# Reading a minibinder's interface with CheX, mutation by mutation

The target is the CheY-P phosphatase CheX from Planctomycetota, or possibly one domain of it: MDSSSITPFVQSTSNVFEMMLQLPVTVGKPELKKEPEPAHDVSGIIGLSGDIEGLVVVSFPTSTAERAVSLFTGETLEATNPDFADAIGELVNMISGGAKAQFEGKSIQISVPSVVVGTGHTVFGKKDMKGVTIPCSCDIGEFSVEVSMVEWVNATAA

The starting design is a minibinder of 72 residues: MRIREVTPEEADEVRDYIRRNGFRVRTRDENAIIELGIEETEDEIIPYILIRVPADPDDPTRRYDAYIELRR

The two are predicted to dock like this:
Amino acid sequence: MDSSSITPFVQSTSNVFEMMLQLPVTVGKPELKKEPEPAHDVSGIIGLSGDIEGLVVVSFPTSTAERAVSLFTGETLEATNPDFADAIGELVNMISGGAKAQFEGKSIQISVPSVVVGTGHTVFGKKDMKGVTIPCSCDIGEFSVEVSMVEWVNATAA
Amino acid sequence: MRIREVTPEEADEVRDYIRRNGFRVRTRDENAIIELGIEETEDEIIPYILIRVPADPDDPTRRYDAYIELRR
């Protein structure tokens, strides 16, 4: 797993949490992911294309997500509120923008985020993607960042 | 891939399952496509949501797929 593809997202997540939420983030050991595993309760999904093709999933337990949204928006929004998913999307969008700025020497596009809310979901990409899960924690709870990507040889110029 | 397109009748059942279990999917890209699917295994039918999102605003052939398995 190429650390140059993982680091921008982990660093951007930490930066956004510190800058926007005033929450220092502890980054745990990356773990290779052999099989798709259930996400937490709330997921932000970012697609990658260009020199790297892949998927990034930022995943939160409901309590962590609700506390993050409260800090981010200044309002108490429960996960059932329609505006909650939009708030998560904005937070993840900032993460993707910060990560994009750190890719030097590569032509990479990062999608607008999609958000899934609901306990018992699993997010994955195509079968040939290889993934790493990075556990993270901060004062409001735990969360995770998963980075999955397709090998370079499978990316075609068409 | 073992995930297949749903019939209209199956689509109603998947949407009902999503509603009953409180799942919600939100995408901010107006060009994203959200589709419903199922996977039949030996013992169960597993509902899925497939999200197809434009990955490059300058190249419409570049999309990513995210598969969301909905098992409670």
């Amino acid at each position: 797993m190429d650390s140059s593809s993982i680091t921008p997202f982990v660093q951007s997540t930490s930066n956004v949490f510190e800058m926007m939420l005033q929450l220092p983030v502890t980054v745990g050991k990356p773990e290779l992911k052999k099989e798709p595993e259930p996400a937490h309760d709330v997921s932000g999904i970012i697609g990658l294309s260009g020199d790297i093709e892949g998927l990034v999933v930022v995943s939160f337990p409901t309590s962590t997500a609700e506390r993050a949204v409260s800090l981010f928006t200044g309002e108490t929004l429960e996960a059932t509120n329609p505006d909650f998913a939009d708030a998560i999307g904005e937070l993840v969008n900032m993460i993707s923008g910060g990560a994009k700025a750190q890719f030097e020497g590569k032509s990479i596009q990062i999608s607008v985020p999609s958000v899934v809310v609901g306990t018992g979901h699993t997010v994955f990409g195509k079968k040939d993607m290889k993934g790493v899960t990075i556990p993270c924690s901060c004062d409001i709870g735990e969360f995770s960042v998963e980075v999955s990507m397709v090998e370079w040889v499978n990316a075609t110029a068409a | 891939m073992r995930i297949r397109e749903v019939t209209p009748e199956e689509a109603d059942e998947v949407r009902d399952y999503i509603r009953r279990n409180g799942f919600r999917v939100r995408t901010r890209d107006e060009n994203a496509i959200i589709e419903l699917g199922i996977e039949e295994t030996e013992d169960e039918i597993i509902p899925y949501i497939l999200i197809r999102v434009p990955a490059d605003p300058d190249d419409p052939t570049r999309r990513y797929d995210a598969y969301i398995e909905l098992r409670r």

The site on CheX is mostly strands and loops, running from Q109 to K126 and including I45, G47 to G50, and L55. A helix bearing P82, A85 and D86 borders it. The binder's first strand forms backbone hydrogen bonds with target V115 and V117, and its fourth strand does the same with T122 and F124.

Every structure and outcome here comes from a computer prediction, with nothing measured in a laboratory. Each round mutates the best design so far and is judged against it.

## Round 1: L70E

Binder L70, on the fourth strand, only grazes target G120 and H121. What happens when it becomes glutamate?

The predicted loss is large, and the binder can no longer be placed with confidence. Light contact evidently does not make a position free to change: a charge here may be costly to shield from water, or may disturb the binder's fold. Leucine stays.

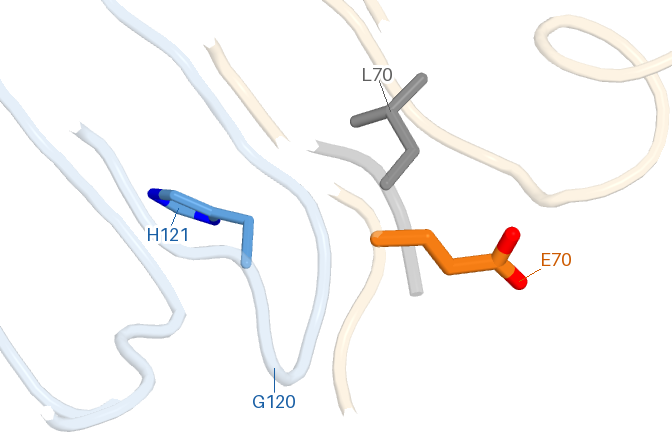
L70E near target G120 and H121, with the old side chain in gray, the new one in orange and target residues in blue. These views use one predicted model apiece and draw its polar contacts as dashes; a bond that most other predictions lack is treated as absent in the text.

## Round 2: D29G, V53L and L70F

The binder's loop residue D29 rests on target V112, its third-strand V53 brushes S111 and S114, and its L70 lies by G120 and H121. How do glycine, leucine and phenylalanine fare in their places?

The variant underperforms in silico and is dropped. F70 settles against target H121, but L53 makes only light contact and G29 nearly lets go of V112. The salt bridge from binder R28 to target E90 also disappears. Glycine may loosen that loop, though the three effects cannot be separated.

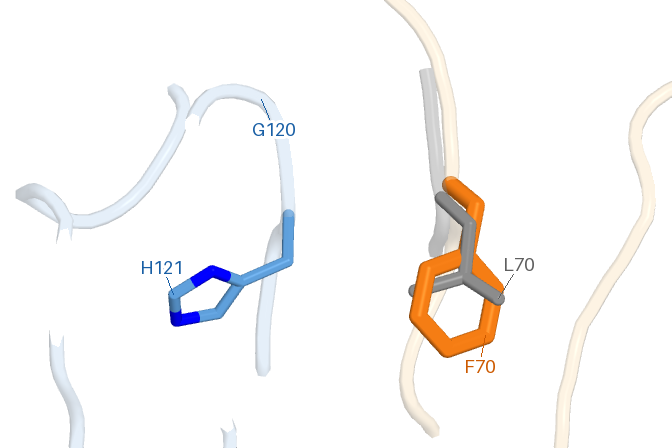
L70F beside target G120 and H121.

## Round 3: V53Q

Suppose binder V53, with its faint contact to target S111 and S114, changes alone to glutamine. What follows?

Computed binding goes up, and V53Q is carried forward. Q53 hydrogen-bonds to the backbone of target V112, while binder Y64 moves its hydrogen bond from target S111 to S49. Glutamine's length and amide tip probably let it reach a polar partner that valine cannot use.

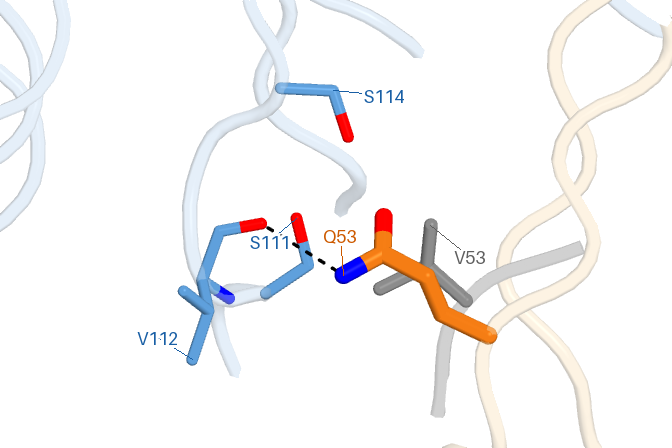
V53Q with target S111, V112 and S114.

## Round 4: V25M, Y64E and R71Y

On the first strand, binder V25 sits against target V116. On the fourth, Y64 covers target G47 to S49, I110 and S111, and in the loop beyond, R71 pairs with the backbone of G120. What do methionine, glutamate and tyrosine do here?

They prove far inferior by the score, leave no reliable binding arrangement, and are discarded. Trading a broad ring for a charge at position 64 is a plausible cause, although either companion could contribute.

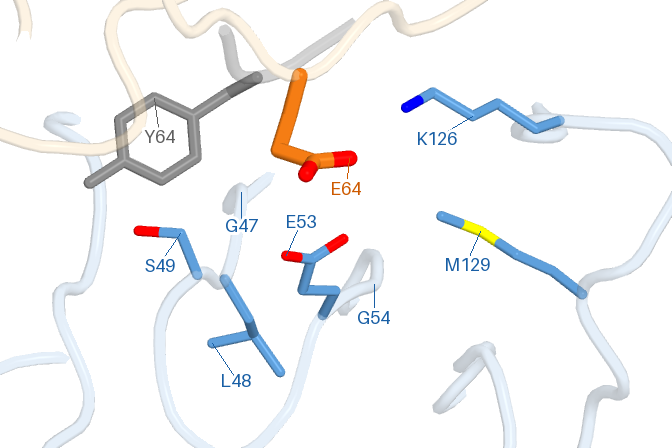
Y64E with target residues including G47, L48, S49 and K126.

## Round 5: Y64F, A66H and E69L

Along the binder's fourth strand, Y64 hydrogen-bonds to target S49, A66 skims target I45, L55 and F124, and E69 pairs with the backbone of T122. How does the strand take phenylalanine, histidine and leucine?

The predicted effect is negative, so none is kept. F64 retains most of the ring's contacts without the hydrogen bond, H66 presses on target I45 and L55, and L69 meets F124, which binder Y48 releases. Histidine may be too bulky or polar for its hydrophobic neighbors, but it is not tested alone.

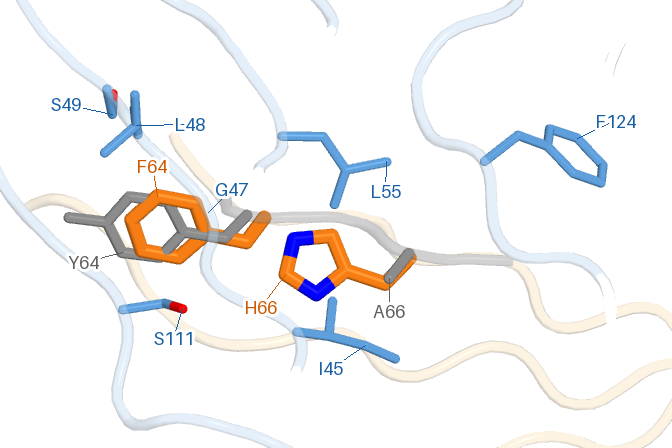
Y64F and A66H with target I45, G47, S49, L55 and F124.

## Round 6: R28Y, Y64Q and I68D

Binder R28, in a loop, now has only glancing contact with target D86, E90, V112 and P113. Binder Y64 covers the patch around target G47, and fourth-strand I68 lies on target I45 and V116. What comes of tyrosine, glutamine and aspartate in these places?

Computed binding drops steeply, no trustworthy complex emerges, and the set is rejected. Aspartate between two hydrophobic target side chains is likely to be costly, as is removing the ring at 64.

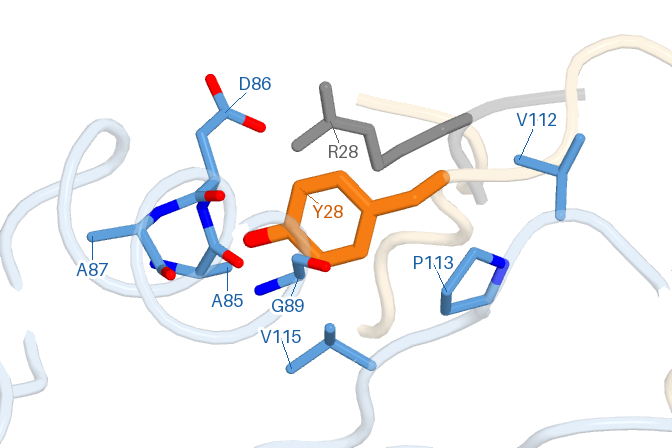
R28Y, laid onto the earlier design's pose, near target D86, V112, P113 and V115.

## Round 7: R26Y

From the first strand, binder R26 reaches the target helix, forming a salt bridge with D86, hydrogen-bonding to the backbone of P82 and leaning on A85. How does tyrosine compare?

The prediction is essentially unchanged, and arginine remains. Y26 lies against P82 and A85 and preserves the backbone pairing with target V115. Ring packing may roughly repay the lost polar interactions.

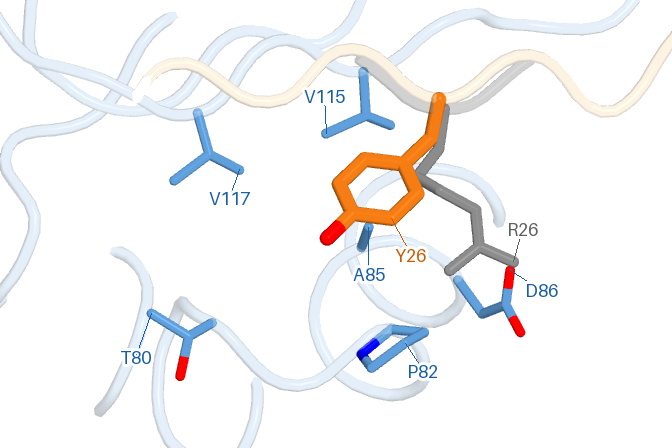
R26Y with target P82, A85, D86 and V115.

## Round 8: F23W, R24E and R28F

The binder's loop residue F23 lies along target G118 to H121. First-strand R24 touches target T80 and bonds to the backbones of A79 and V117, while R28 hovers near D86. What is the effect of tryptophan, glutamate and phenylalanine?

This combination outperforms the best design so far in silico and replaces it. W23 hydrogen-bonds to the backbone of target T119, and F28 rests on D86 and V115. E24 keeps only the V117 pairing. Tryptophan's ring NH and firmer packing at 28 could both explain the gain, but the credit belongs to the set.

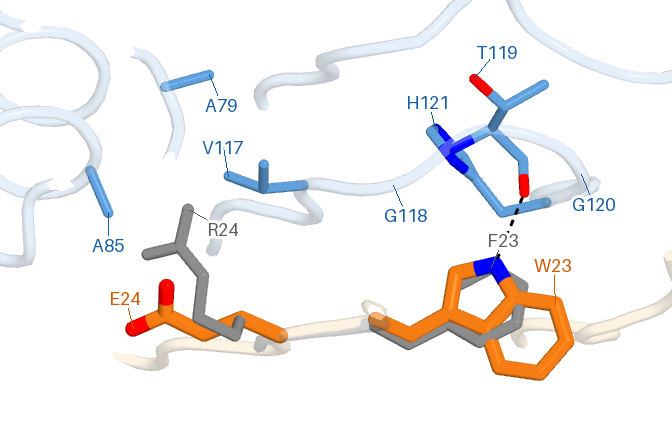
F23W and R24E with target A79 and V117 to H121.

## Round 9: Y64F

Binder Y64 now spreads over target G47 to S49 and Q109 to S111, with no hydrogen bond to S49. What if only its hydroxyl is removed?

Computed binding holds level, and tyrosine is retained. F64 covers the same residues, suggesting that the ring does the work. This also casts suspicion on A66H or E69L in round 5, although the hydroxyl did have a partner then.

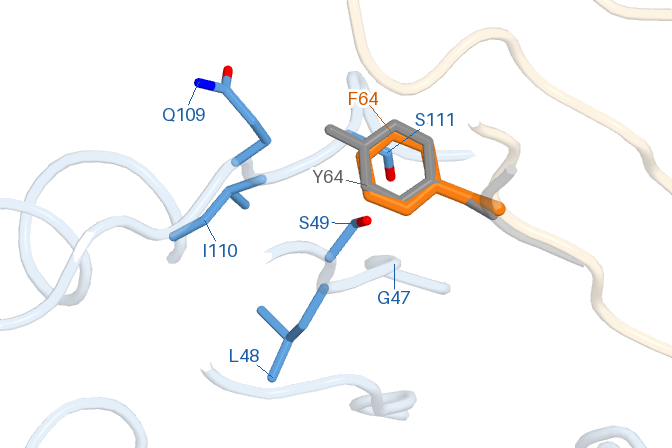
Y64F with target G47 to S49 and Q109 to S111.

## Round 10: M1G, P47L and E69M

Neither binder M1, at the chain's start, nor P47, in its third strand, has steady contact with CheX. Binder E69 meets target T122 through the backbone. Where do glycine, leucine and methionine take the design?

The result is a predicted gain, and all three are adopted. M69 keeps the backbone bond and adds packing against T122, while G1 and L47 stay off the interface. That packing may help, and so may removing a proline, which lacks the backbone NH used in strand pairing.

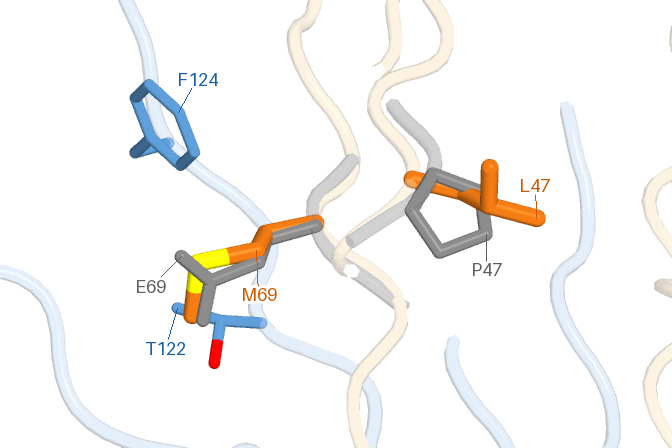
E69M and P47L with target T122 and F124.

## Round 11: W23I

Binder W23 rests on target G118 and hydrogen-bonds to the backbone of T119. What changes with isoleucine?

Computed binding goes down, so tryptophan stays. I23 still touches G118, but its side chain cannot donate a hydrogen bond, and the backbone bonds from binder F28 to target P113 and binder R71 to target G120 vanish too. Tryptophan may help seat the wider interface.

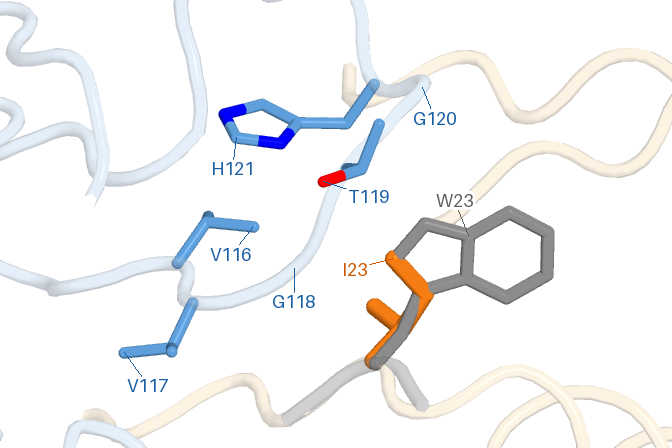
W23I alongside target V116 to H121.

## Round 12: V6A, E24I and F28H

Binder V6 sits in a loop without lasting target contact, E24 pairs with target V117, and F28 lies on D86 and V115 while bonding to the backbone of P113. How do alanine, isoleucine and histidine perform?

They underperform by a wide margin in silico and are set aside. I24 adds contact with target T80 and V117, but H28 shifts to V112, and binder W23 loses its bond to T119. Losing phenylalanine's packing may matter, and V6A could weaken the binder's own structure.

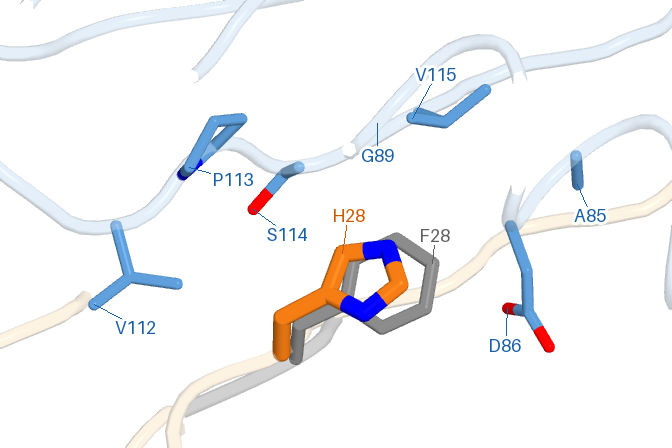
F28H with target D86, V112, P113 and V115.

## Round 13: N31L

Binder N31 is a loop residue with no consistent partner on CheX. What does leucine do there?

The predicted effect is strongly negative, and asparagine is kept. L31 finds no partner either, yet nearby binder F28 and D29 lose their links to target P113 and V112. Direct contacts do not explain this. Asparagine often stabilizes turns, so it may hold this loop in shape.

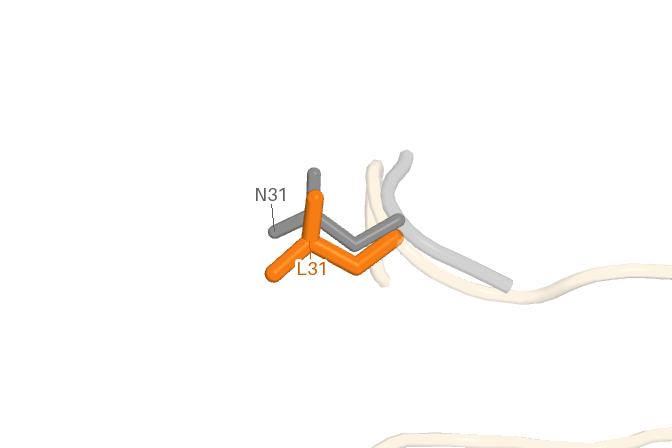
N31L, with no target residue close enough to be drawn.

## Round 14: W23I, F28H and Y64M

Binder W23 meets target G118 and T119, F28 meets D86 and V115, and Y64 spans the target strands around G47 and I110. What happens when these rings give way to isoleucine, histidine and methionine?

A large predicted loss rules the variant out. I23 lacks the T119 bond, H28 exchanges its packing for a hydrogen bond to D86, and M64 no longer reaches target Q109 or I110. The loss exceeds that of W23I alone, suggesting that at least one of the other two rings matters.

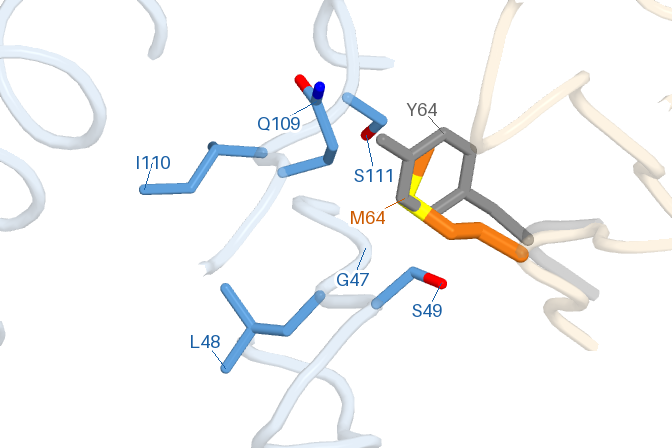
Y64M with target G47 to S49 and Q109 to S111.

## Round 15: W23I, E24I and F28H

Binder W23, E24 and F28 hydrogen-bond to the target backbone at T119, V117 and P113, respectively. With binder Y64 left in place, how do two isoleucines and a histidine compare?

The variant is inferior by the score and is not kept. I24 holds the V117 pairing and touches target T80, but I23 and H28 only skim the surface. The loss is milder than in round 14, which fits a useful ring at 64, though position 24 differs as well.

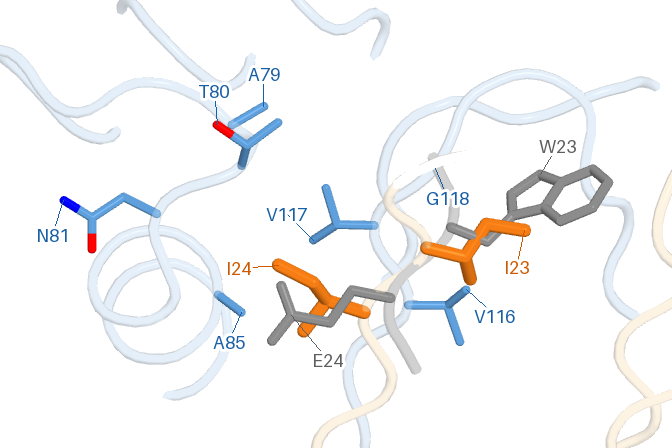
E24I and W23I with target T80, V116, V117 and G118.

## Round 16: V25M, L70S and R72I

Binder V25 sits on target V116, L70 now rests on H121, and the terminal R72 has no regular contact. What do methionine, serine and isoleucine bring?

Computed binding falls sharply, and the earlier residues remain. M25 and S70 keep the same partners, but binder W23 loses its bond to target T119 and D29 leaves V112. Methionine may crowd the paired strands, or serine may be too small and polar to replace leucine.

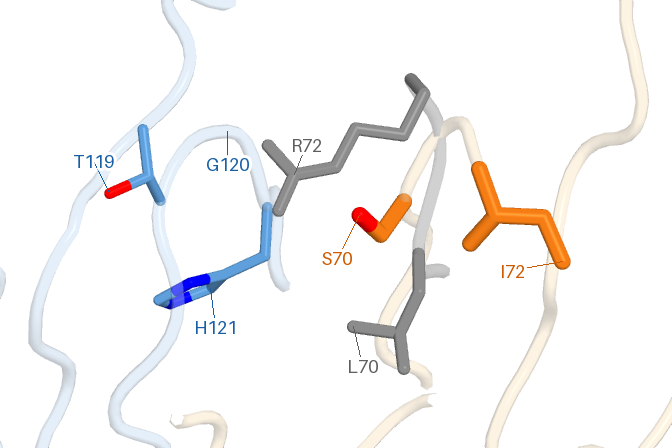
L70S and R72I near target T119, G120 and H121.

## Round 17: E24Y, Q53V and Y67K

Binder E24 pairs with target V117, Q53 bonds to the backbone of V112, and fourth-strand Y67 lies across F124, G125 and K126. How does the design respond to tyrosine, valine and lysine?

It is far inferior by the score, and the mutations are dropped. Y24 gains packing on target A85 and V117, but V53 gives up the V112 bond and K67 holds only F124. Undoing round 3 probably contributes, and lysine may also be repelled by target K126.

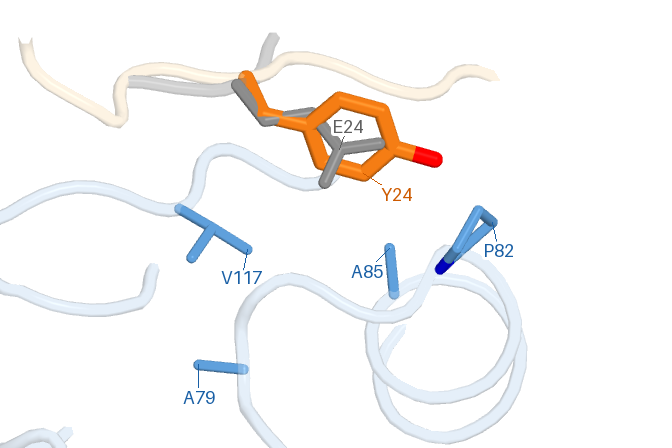
E24Y with target A79, P82, A85 and V117.

## The final design

The overall best is the design from round 10: GRIREVTPEEADEVRDYIRRNGWEVRTFDENAIIELGIEETEDEIILYILIRQPADPDDPTRRYDAYIMLRR

It carries M1G, F23W, R24E, R28F, P47L, V53Q and E69M. It far outperforms the starting design in silico, and its interface is predicted with confidence.

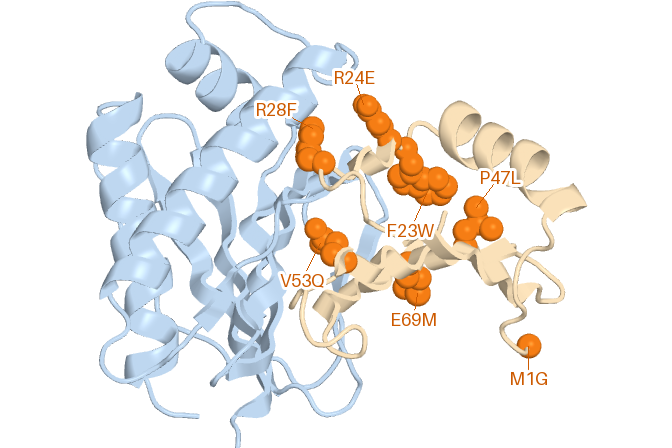
The final complex, with the target in pale blue, the binder in pale orange and side chains that differ from the start as orange spheres.

## What CheX wants from a binder

The predictions favor backbone pairing along two stretches: binder positions 24, 26 and 28 with target V117, V115 and P113, and binder positions 67, 69 and 71 with target F124, T122 and G120.

On that frame, they favor tryptophan at 23 and glutamine at 53, both able to hydrogen-bond to the target backbone, and either tyrosine or phenylalanine at 64 to cover the patch around target G47. Position 26 accepts arginine or tyrosine against the helix, and leucine suits 70 beside target H121. Evidence from combined mutations also supports aromatic rings at 28 and 67, valine at 25 and isoleucine at 68 around target V116, and methionine at 69.

The predictions argue against glutamate at 70, isoleucine at 23 and leucine at 31, even though position 31 makes no steady contact with CheX. Less certainly, they disfavor histidine at 28 or 66, methionine at 25, a nonaromatic residue at 64, and a charge at 67 or 68.